User: A lone phenylalanine sits among the residues of a largely hydrophobic site on the adenylate kinase homolog MTH_1663, from Methanothermobacter thermautotrophicus. What does a minibinder need there?

Target: MKGVPRTVAVVGVPGTGKTTVCRILSGMVRHTYINYGELMLRVAGEWNLAETLEDLFKLPMDQQHLIWLEAAHRIRRLDYVLMDLHGLDRSPLGYLISLPVDIISPDIIVILESDPQSILWRRMADSKMRVRESLESLREHMEMLRTSMFVCSAVLGSVVSIVENHDPEEAALDILGIIEAAWAGDTTP

Starting binder: MSIEEEIKEELKELAKALKIDIEKSDGNKPLTAPPKSEEEKKLREKIKERVVEILKNYVIKNEEGLKELVKLIKKEVEEVKKES

Predicted complex (target, then binder):
């Protein structure tokens, strides 16, 4: 009998609706839903380093990295995980892969995408303190994310798929279909 | 051909060399075939260990930087194969 994929990573830039889609999907699967940023904030709070994501991302980079690693180790100890994270982050030095590939090996990587103008609109509606990104910059980030996840999938042997989110329930069902297709192909001796 | 498409084609060649079935469907859903031998399993694990260290530390400046990353990965795979 083929096993159910244990680790599903849903990646995408902020504003694609990942949280909404993943919460709907979590009601359909056995996987524990983890928002990576929320877990990082919990770790930072436990370590008395930050109480908000804004303050967390102002910490020295080596402290941010330690928090990021601790979150990955906590996820690794879970049996079935649906994790929601960026996959690729922008920094002053360039883009960094923000999938913890040395600690967690996802069975499935889903790239959740939305219309870029809709993403910008959602970002403006959701935050008074959010840094505004141009449409051109956002499109570059999304293209770099897609290609970076292809690189990760080839190395890790993950299933990779792109899912468009213009209706969260339909997107969740599309991801469920990907999980079911990967389950049919995953052979356990 | 766009640089994204060039990178995808290079990754297909890498996956083929690793005997990973990168195209289970429309080319974006790679599915890893199980290793056929203990030797193949150990080789794949050694390659993965080396390559993930590159991935976790690499700063990608632009699309050309991604192309350079793929080339670095391919070089590392060849080095591991020579050691076996």
């Amino acid at each position: 009998m083929k096993g159910v994929p244990r680790t599903v990573a849903v990646v995408g830039v902020p504003g694609t609706g990942k949280t909404t889609v993943c919460r709907i999907l979590s009601g359909m699967v056995r996987h524990t839903y983890i928002n990576y940023g929320e877990l990082m904030l919990r770790v930072a709070g436990e370590w008395n380093l930050a109480e908000t994501l804004e303050d967390l991302f102002k910490l020295p980079m080596d402290q941010q990295h330690l928090i990021w690693l601790e979150a990955a180790h906590r996820i690794r100890r879970l049996d079935y995980v649906l994790m929601d994270l960026h996959g690729l982050d922008r920094s002053p030095l360039g883009y960094l892969i923000s999938l913890p590939v040395d600690i967690i090996s996802p069975d499935i990587i889903v790239i959740l995408e939305s219309d870029p103008q809709s993403i910008l609109w959602r970002r403006m509606a959701d935050s008074k303190m959010r840094v505004r990104e141009s449409l051109e910059s956002l499109r570059e980030h999304m293209e770099m994310l897609r290609t970076s996840m292809f690189v990760c999938s080839a190395v890790l042997g993950s299933v990779v798929s792109i899912v468009e989110n213009h209706d969260p329930e339909e997107a969740a069902l599309d991801i469920l279909g990907i999980i079911e297709a990967a389950w049919a192909g995953d052979t356990t001796p | 051909m766009s640089i994204e498409e060039e990178i995808k084609e290079e990754l297909k060649e890498l996956a083929k060399a690793l005997k990973i079935d990168i195209e289970k469907s429309d080319g974006n859903k790679p599915l890893t075939a199980p290793p056929k031998s203990e030797e193949e399993k150990k080789l794949r694990e050694k390659i993965k260990e080396r390559v993930v260290e590159i991935l976790k530390n690499y700063v990608i400046k632009n699309e050309e930087g991604l192309k350079e990353l793929v080339k670095l990965i391919k070089k590392e795979v060849e080095e591991v194969k020579k050691e076996s």

Advisor: That residue, F150, shares a target helix with M144, T147, V151, A154 and V155. The starting binder, our first baseline, rests L11 against it and also reaches the nearby target strands. All structures and binding outcomes here come from computed models of the complex, not from measurement.

User: What does E13→K + N28→L + P30→L do? Binder E13 has no lasting contact, N28 grazes the target strand at V160 to I162, and P30 rests on target V159.

Advisor: Predicted affinity is lower, so the baseline stays. L30 forms a backbone hydrogen bond with target V160, but binder I73 loses target V155. No single change can be blamed.

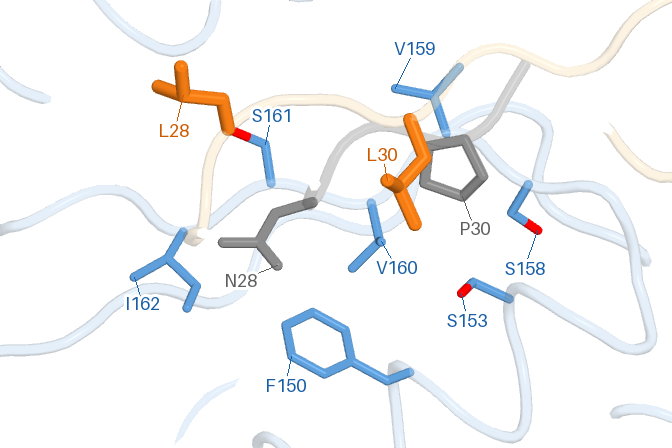
P30→L and N28→L by target V159 to I162, with old side chains gray, new ones orange and target residues blue. These views use one predicted model apiece and draw its polar contacts as dashes; some don't hold up in repeat predictions, and the text doesn't count them.

User: What about P30→A alone, in the binder's second strand against target V159?

Advisor: This mutant has slightly higher predicted affinity and becomes the baseline. A30 only brushes target V159 and V160, while binder L14 gains target A154. Removing the proline ring may let the strand settle more easily.

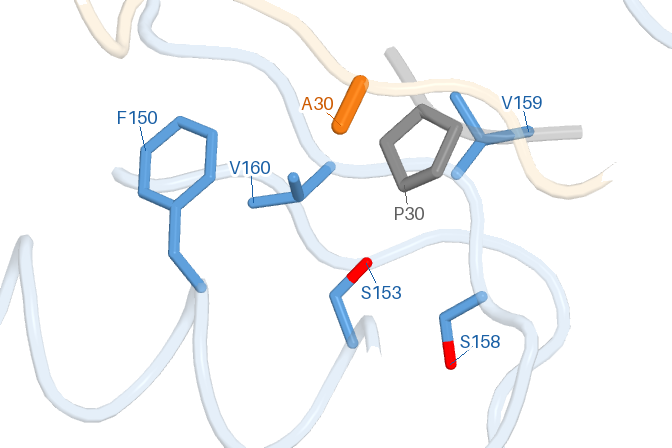
P30→A beside target F150, V159 and V160.

User: And I22→F + N28→E + V59→Y? Binder I22 makes no steady contact, N28 skims target S161 and I162, and loop residue V59 lies on target L93, G94 and L96.

Advisor: Predicted affinity is about the same, and the baseline holds. Y59 keeps target L93 and L96. Binder D26 gains a salt bridge to target R146, but L14 and L55 each lose a contact, so the effects may cancel.

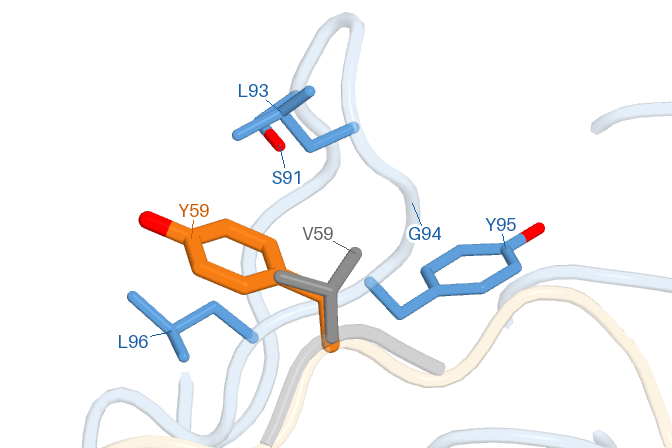
V59→Y with target L93, G94 and L96.

User: Binder E63, in the third helix, only just reaches target M144. How does E63→P fare?

Advisor: Slightly higher predicted affinity makes it the baseline. P63 sits against target E140 and M144. Proline suits the start of a helix, and removing a negative charge near target E140 and E143 probably helps.

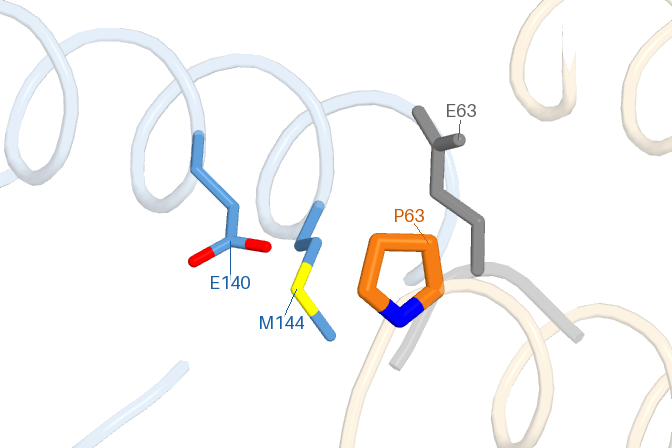
E63→P with target E140 and M144.

User: Binder N28 now shares a backbone hydrogen bond with target I162. What of N28→E by itself?

Advisor: Predicted affinity hardly moves, so N28 stays. E28 leans on I162, and binder A30 gains target F150, with no evident net benefit.

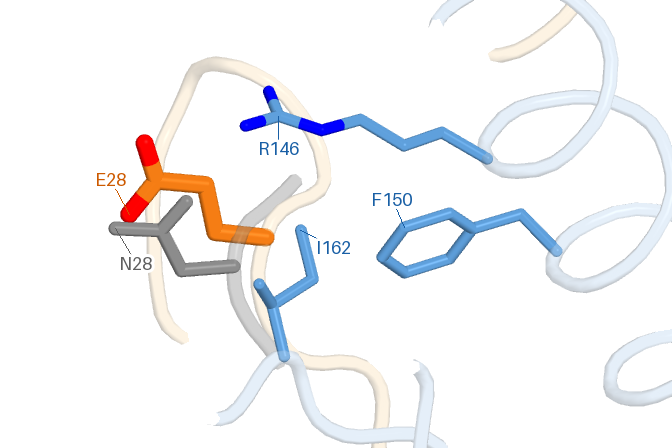
N28→E near target R146, F150 and I162.

User: In the binder's second helix, L55 contacts target V101 and V155. What happens with L55→W?

Advisor: Predicted affinity is far lower, and leucine is retained. The mutant cannot be placed reliably on the target. Tryptophan is probably too bulky for the space between those valines.

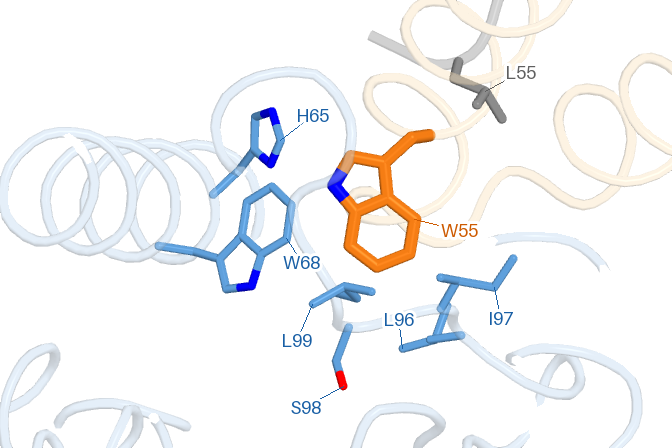
L55→W, with the old binder laid onto the new pose, near target H65, W68, L96 and I97.

User: And Y58→D, where the binder's loop lightly touches target Y95 and L96?

Advisor: The change is dropped, as predicted affinity is lower. D58 touches the same pair just as lightly, but binder K48 and L55 lose packing against target L156 and V101, respectively. The tyrosine may help position the neighbouring helix.

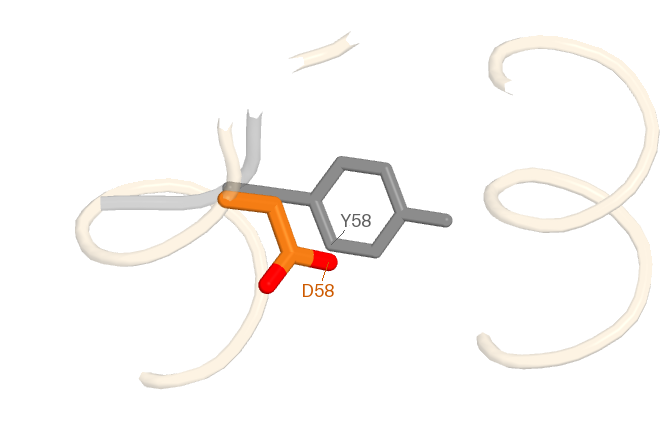
Y58→D, with no target residue close enough to draw.

User: Binder strand residue L31 lies against target V159. What does L31→K give?

Advisor: Slightly higher predicted affinity, and a new baseline. K31 only grazes V159, while binder A30 gains target F150. Lysine may prefer to face solvent, letting the strand shift toward that ring.

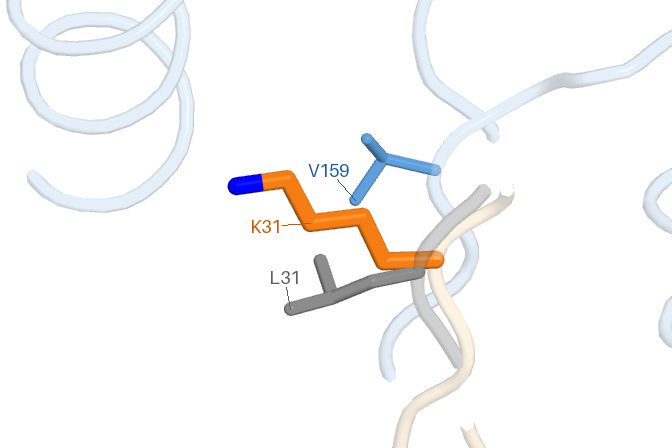
L31→K beside target V159.

User: How about K29→Q + K48→L + Y58→I? Binder K29 brushes target F150 and V159 to S161. K48 hydrogen-bonds to target S105 and rests on L156, and Y58 skims target Y95 and L96.

Advisor: Predicted affinity comes out lower, so none is kept. Q29 meets target V159 and S161, L48 meets target V155 and L156, and I58 stays peripheral. Losing the S105 hydrogen bond is a plausible cost, though it is not isolated.

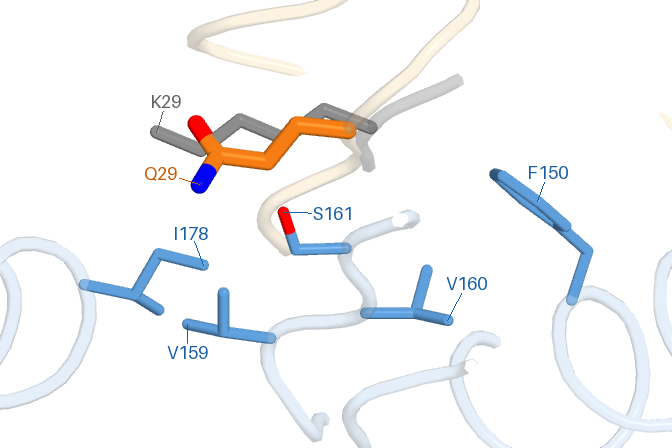
K29→Q with target F150, V159 and S161.

User: What about K29→I + T32→S + V52→Y? Binder K29 has those same light contacts, T32 sits on target G157, and helix residue V52 on target V101 and D102.

Advisor: The baseline stands, because predicted affinity is far lower. I29 and S32 contact much what their predecessors do, while Y52 extends to target V155 and L156. The binder loses contacts with target A154 and F150 and its backbone bond to I162, perhaps because the larger ring displaces it.

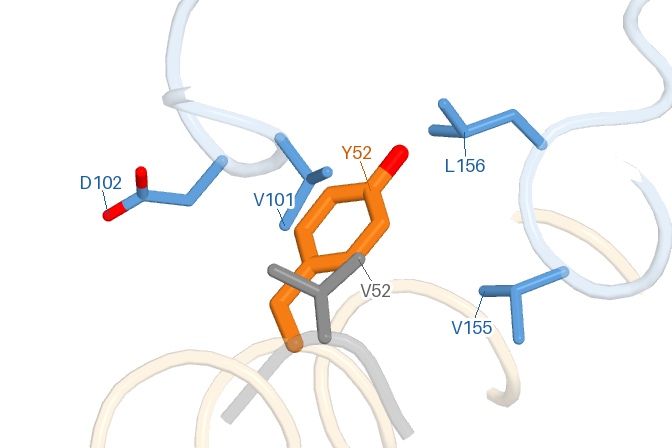
V52→Y among target V101, D102, V155 and L156.

User: And K29→E + K56→R + N62→L? Binder K29 skims the target strand, K56 forms a salt bridge with target D102, and loop residue N62 grazes target M144.

Advisor: Predicted affinity is far lower, and the mutant is set aside. R56 keeps the salt bridge, and E29 and L62 make only slight contact. Binder L55, P63 and L66 lose target I97, E140 and M144, respectively, which may explain the drop without identifying its source.

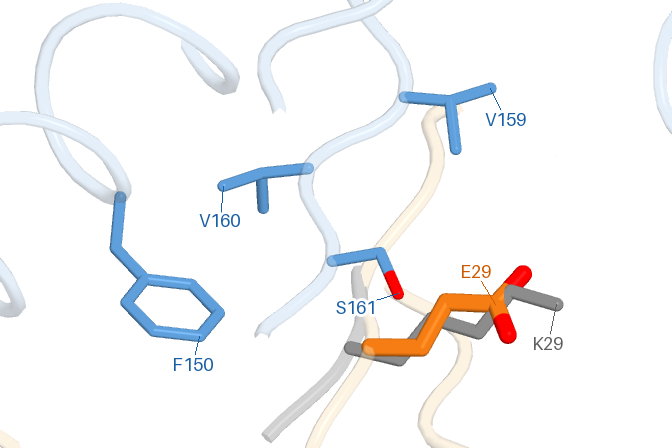
K29→E near target F150 and V159 to S161.

User: What follows from N28→L + K29→I + K48→M + V52→M? Binder N28 bonds to the backbone of target I162, with K29 lightly touching alongside. K48 holds target S105 and L156, and V52 meets target V101 and D102.

Advisor: Far lower predicted affinity, leaving the baseline in place. No dependable binding arrangement emerges, so contacts cannot explain it. Exchanging three polar side chains for hydrophobic ones may contribute.

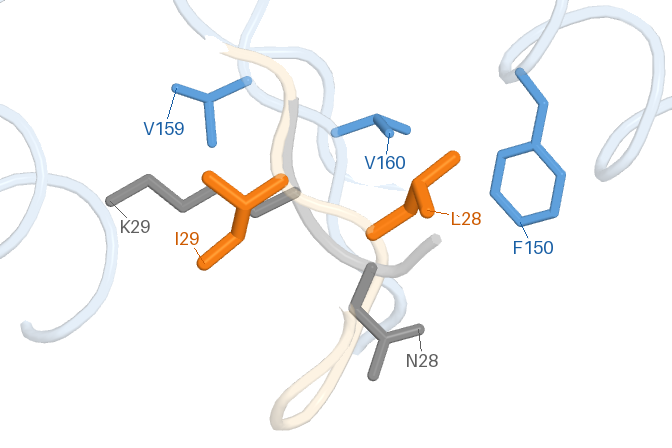
N28→L and K29→I, with the old binder laid onto the new pose, near target F150, V159 and V160.

User: How does I22→F + N28→E + V59→Y + V70→I do? Binder I22 has no stable contact, N28 pairs with target I162, and V59 covers target L93, G94 and L96. V70, in the third helix, scarcely reaches target V151.

Advisor: Predicted affinity is slightly higher, and all four enter the baseline. I70 now presses on V151, E28 keeps the backbone bond, Y59 keeps L93 and L96, and F22 still lacks a steady partner. The first three changes are neutral together on an earlier baseline, which suggests that isoleucine's extra carbon helps, though the backgrounds differ.

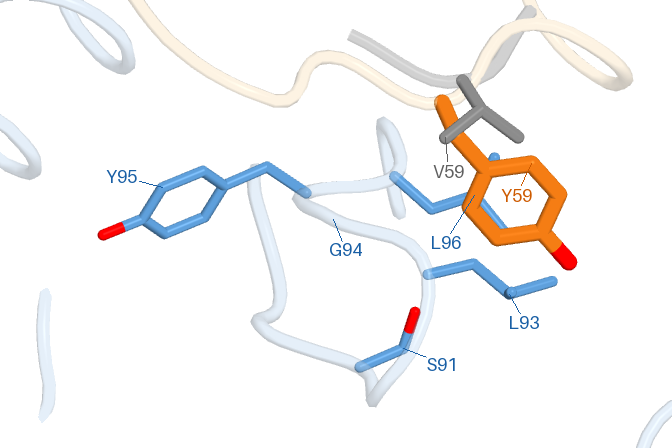
V59→Y beside target L93, Y95 and L96.

User: What about T32→F, where the binder strand meets target G157?

Advisor: Predicted affinity is essentially unchanged, so threonine remains. F32 spreads over target S153, A154, G157 and S158, but binder I7 and L11 lose target T147 and F150. The mutant seems to trade one patch for another.

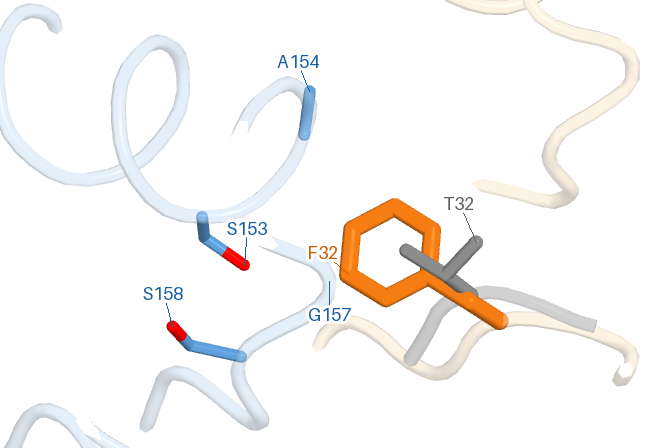
T32→F with target S153, A154, G157 and S158.

User: And V51→L + K74→N? Binder V51, in the second helix, contacts target V155, while K74 in the third has no regular partner.

Advisor: Both are carried forward, with slightly higher predicted affinity. L51 stays on V155, and binder L14, F22 and L55 gain target A154, F150 and C152, respectively, although a few other contacts go. The longer leucine may reseat the binder on the target helix, but its effect is not separated from that of N74.

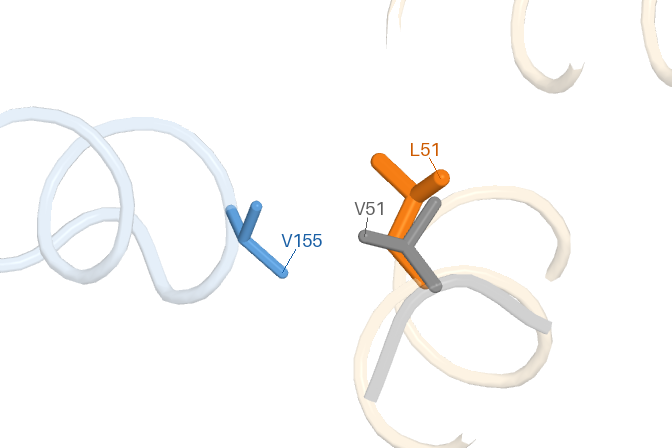
V51→L beside target V155.

User: Binder loop residue G27 has no consistent contact. What does G27→V do?

Advisor: It leaves predicted affinity about level and is not adopted. V27 reaches target V159, I178, A181 and A182. However, binder A30 loses the backbone bond it has with target V160 in the baseline, and L55 loses target C152, possibly offsetting the gain.

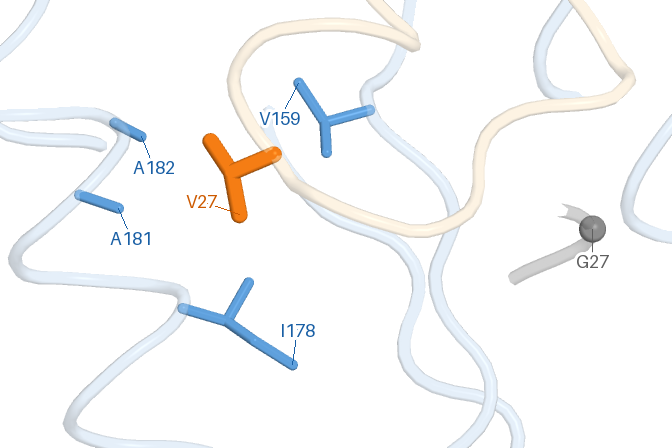
G27→V, with the old binder laid onto the new pose, near target V159, I178, A181 and A182.

User: What of K31→Y, where the binder's lysine grazes target V159?

Advisor: There is no clear change in predicted affinity, and K31 stays. Y31 merely brushes target S158 and V159, so the ring appears to find little to cover.

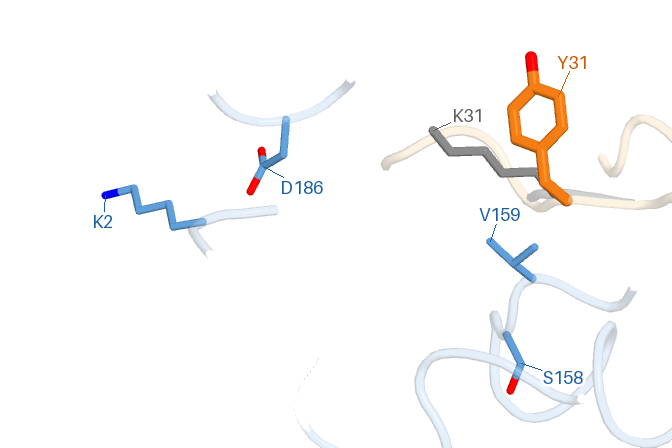
K31→Y near target S158 and V159.

User: How about K19→G + I20→V + E49→K? Of these binder residues only I20, in the first strand, has a steady contact, with target A154.

Advisor: Predicted affinity is higher, and this becomes the baseline. V20 still meets A154, and G19 and K49 have no lasting contact, so the interface does not explain the gain. Glycine might ease the turn into the strand, or the charge reversal might suit nearby target D102.

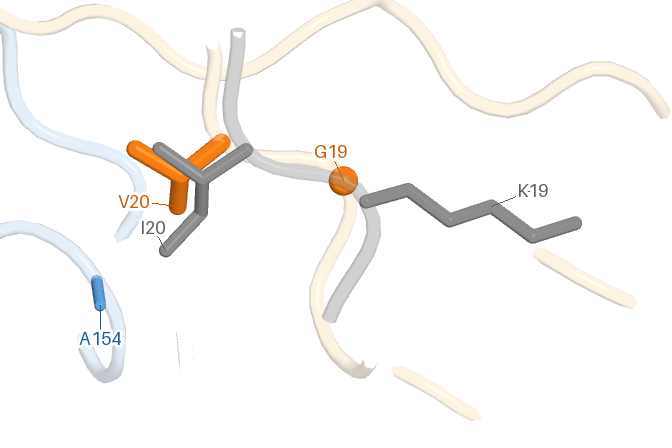
I20→V and K19→G with target A154.

User: And A30→P + T32→K + Y59→V? Binder A30 rests on target F150 and bonds to the backbone of V160. T32 skims target S153, G157 and S158, and Y59 lies on target L93 and L96.

Advisor: Predicted affinity is far lower, so the baseline is kept. The binder shifts: P30 meets target V159, K32 grazes G157, and V59 covers L93, G94 and L96. Binder L18 and V20 lose target A154, and F22 loses F150. Proline cannot donate a backbone hydrogen bond and may disrupt the strand pairing, though the other changes could contribute.

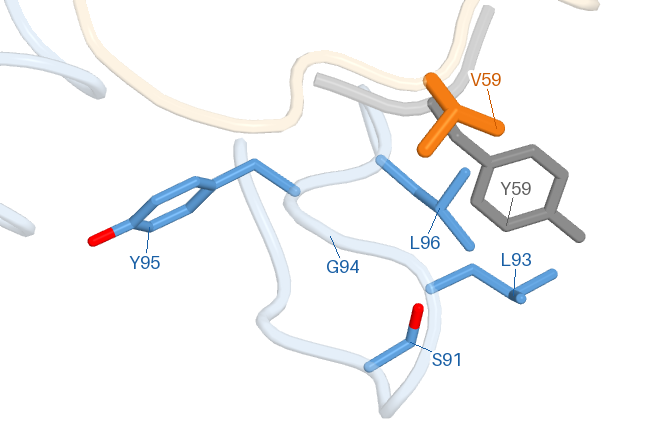
Y59→V with target L93, G94 and L96.

User: Which design comes out best overall?

Advisor: The one carrying K19→G + I20→V + I22→F + N28→E + P30→A + L31→K + E49→K + V51→L + V59→Y + E63→P + V70→I + K74→N. Its predicted affinity is far higher than the starting binder's, mostly through small steps, and its interface is modelled with confidence.

Final binder: MSIEEEIKEELKELAKALGVDFEKSDGEKAKTAPPKSEEEKKLREKIKKRLVEILKNYYIKNPEGLKELIKLINKEVEEVKKES

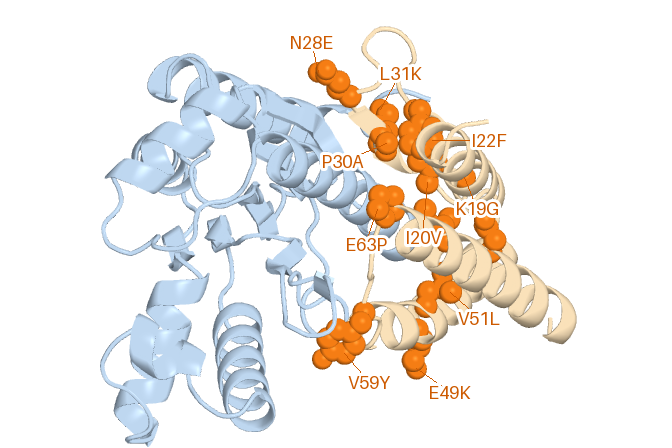
The final complex, with the target pale blue, the binder pale orange and side chains that differ from the start as orange spheres.

User: So what does this target want from a binder?

Advisor: The predictions favor hydrophobic side chains fitted along the target helix. Binder L11, F22 and A30 surround target F150, while L14, L18 and V20 cover target A154. Binder L51 and L55 meet target V155, I70 meets target V151, and P63 and L66 lie on target M144.

Backbone hydrogen bonds flank this core, from binder E28, A30 and I60 to target I162, V160 and Y95, and small alanine is preferred to proline at position 30. The best model also keeps two binder lysines, K48 at target S105 and K56 at target D102, though neither is changed in isolation.

The predictions disfavor tryptophan at binder position 55 and aspartate at 58. Mutants that replace K29 or K48, or enlarge V52, also have lower predicted affinity, always in combination with other changes. Extra bulk at 27, 31 or 32 brings no gain, so the favored pattern is moderately sized aliphatic residues on the contacting faces of the binder's helices, with the strand pairing intact.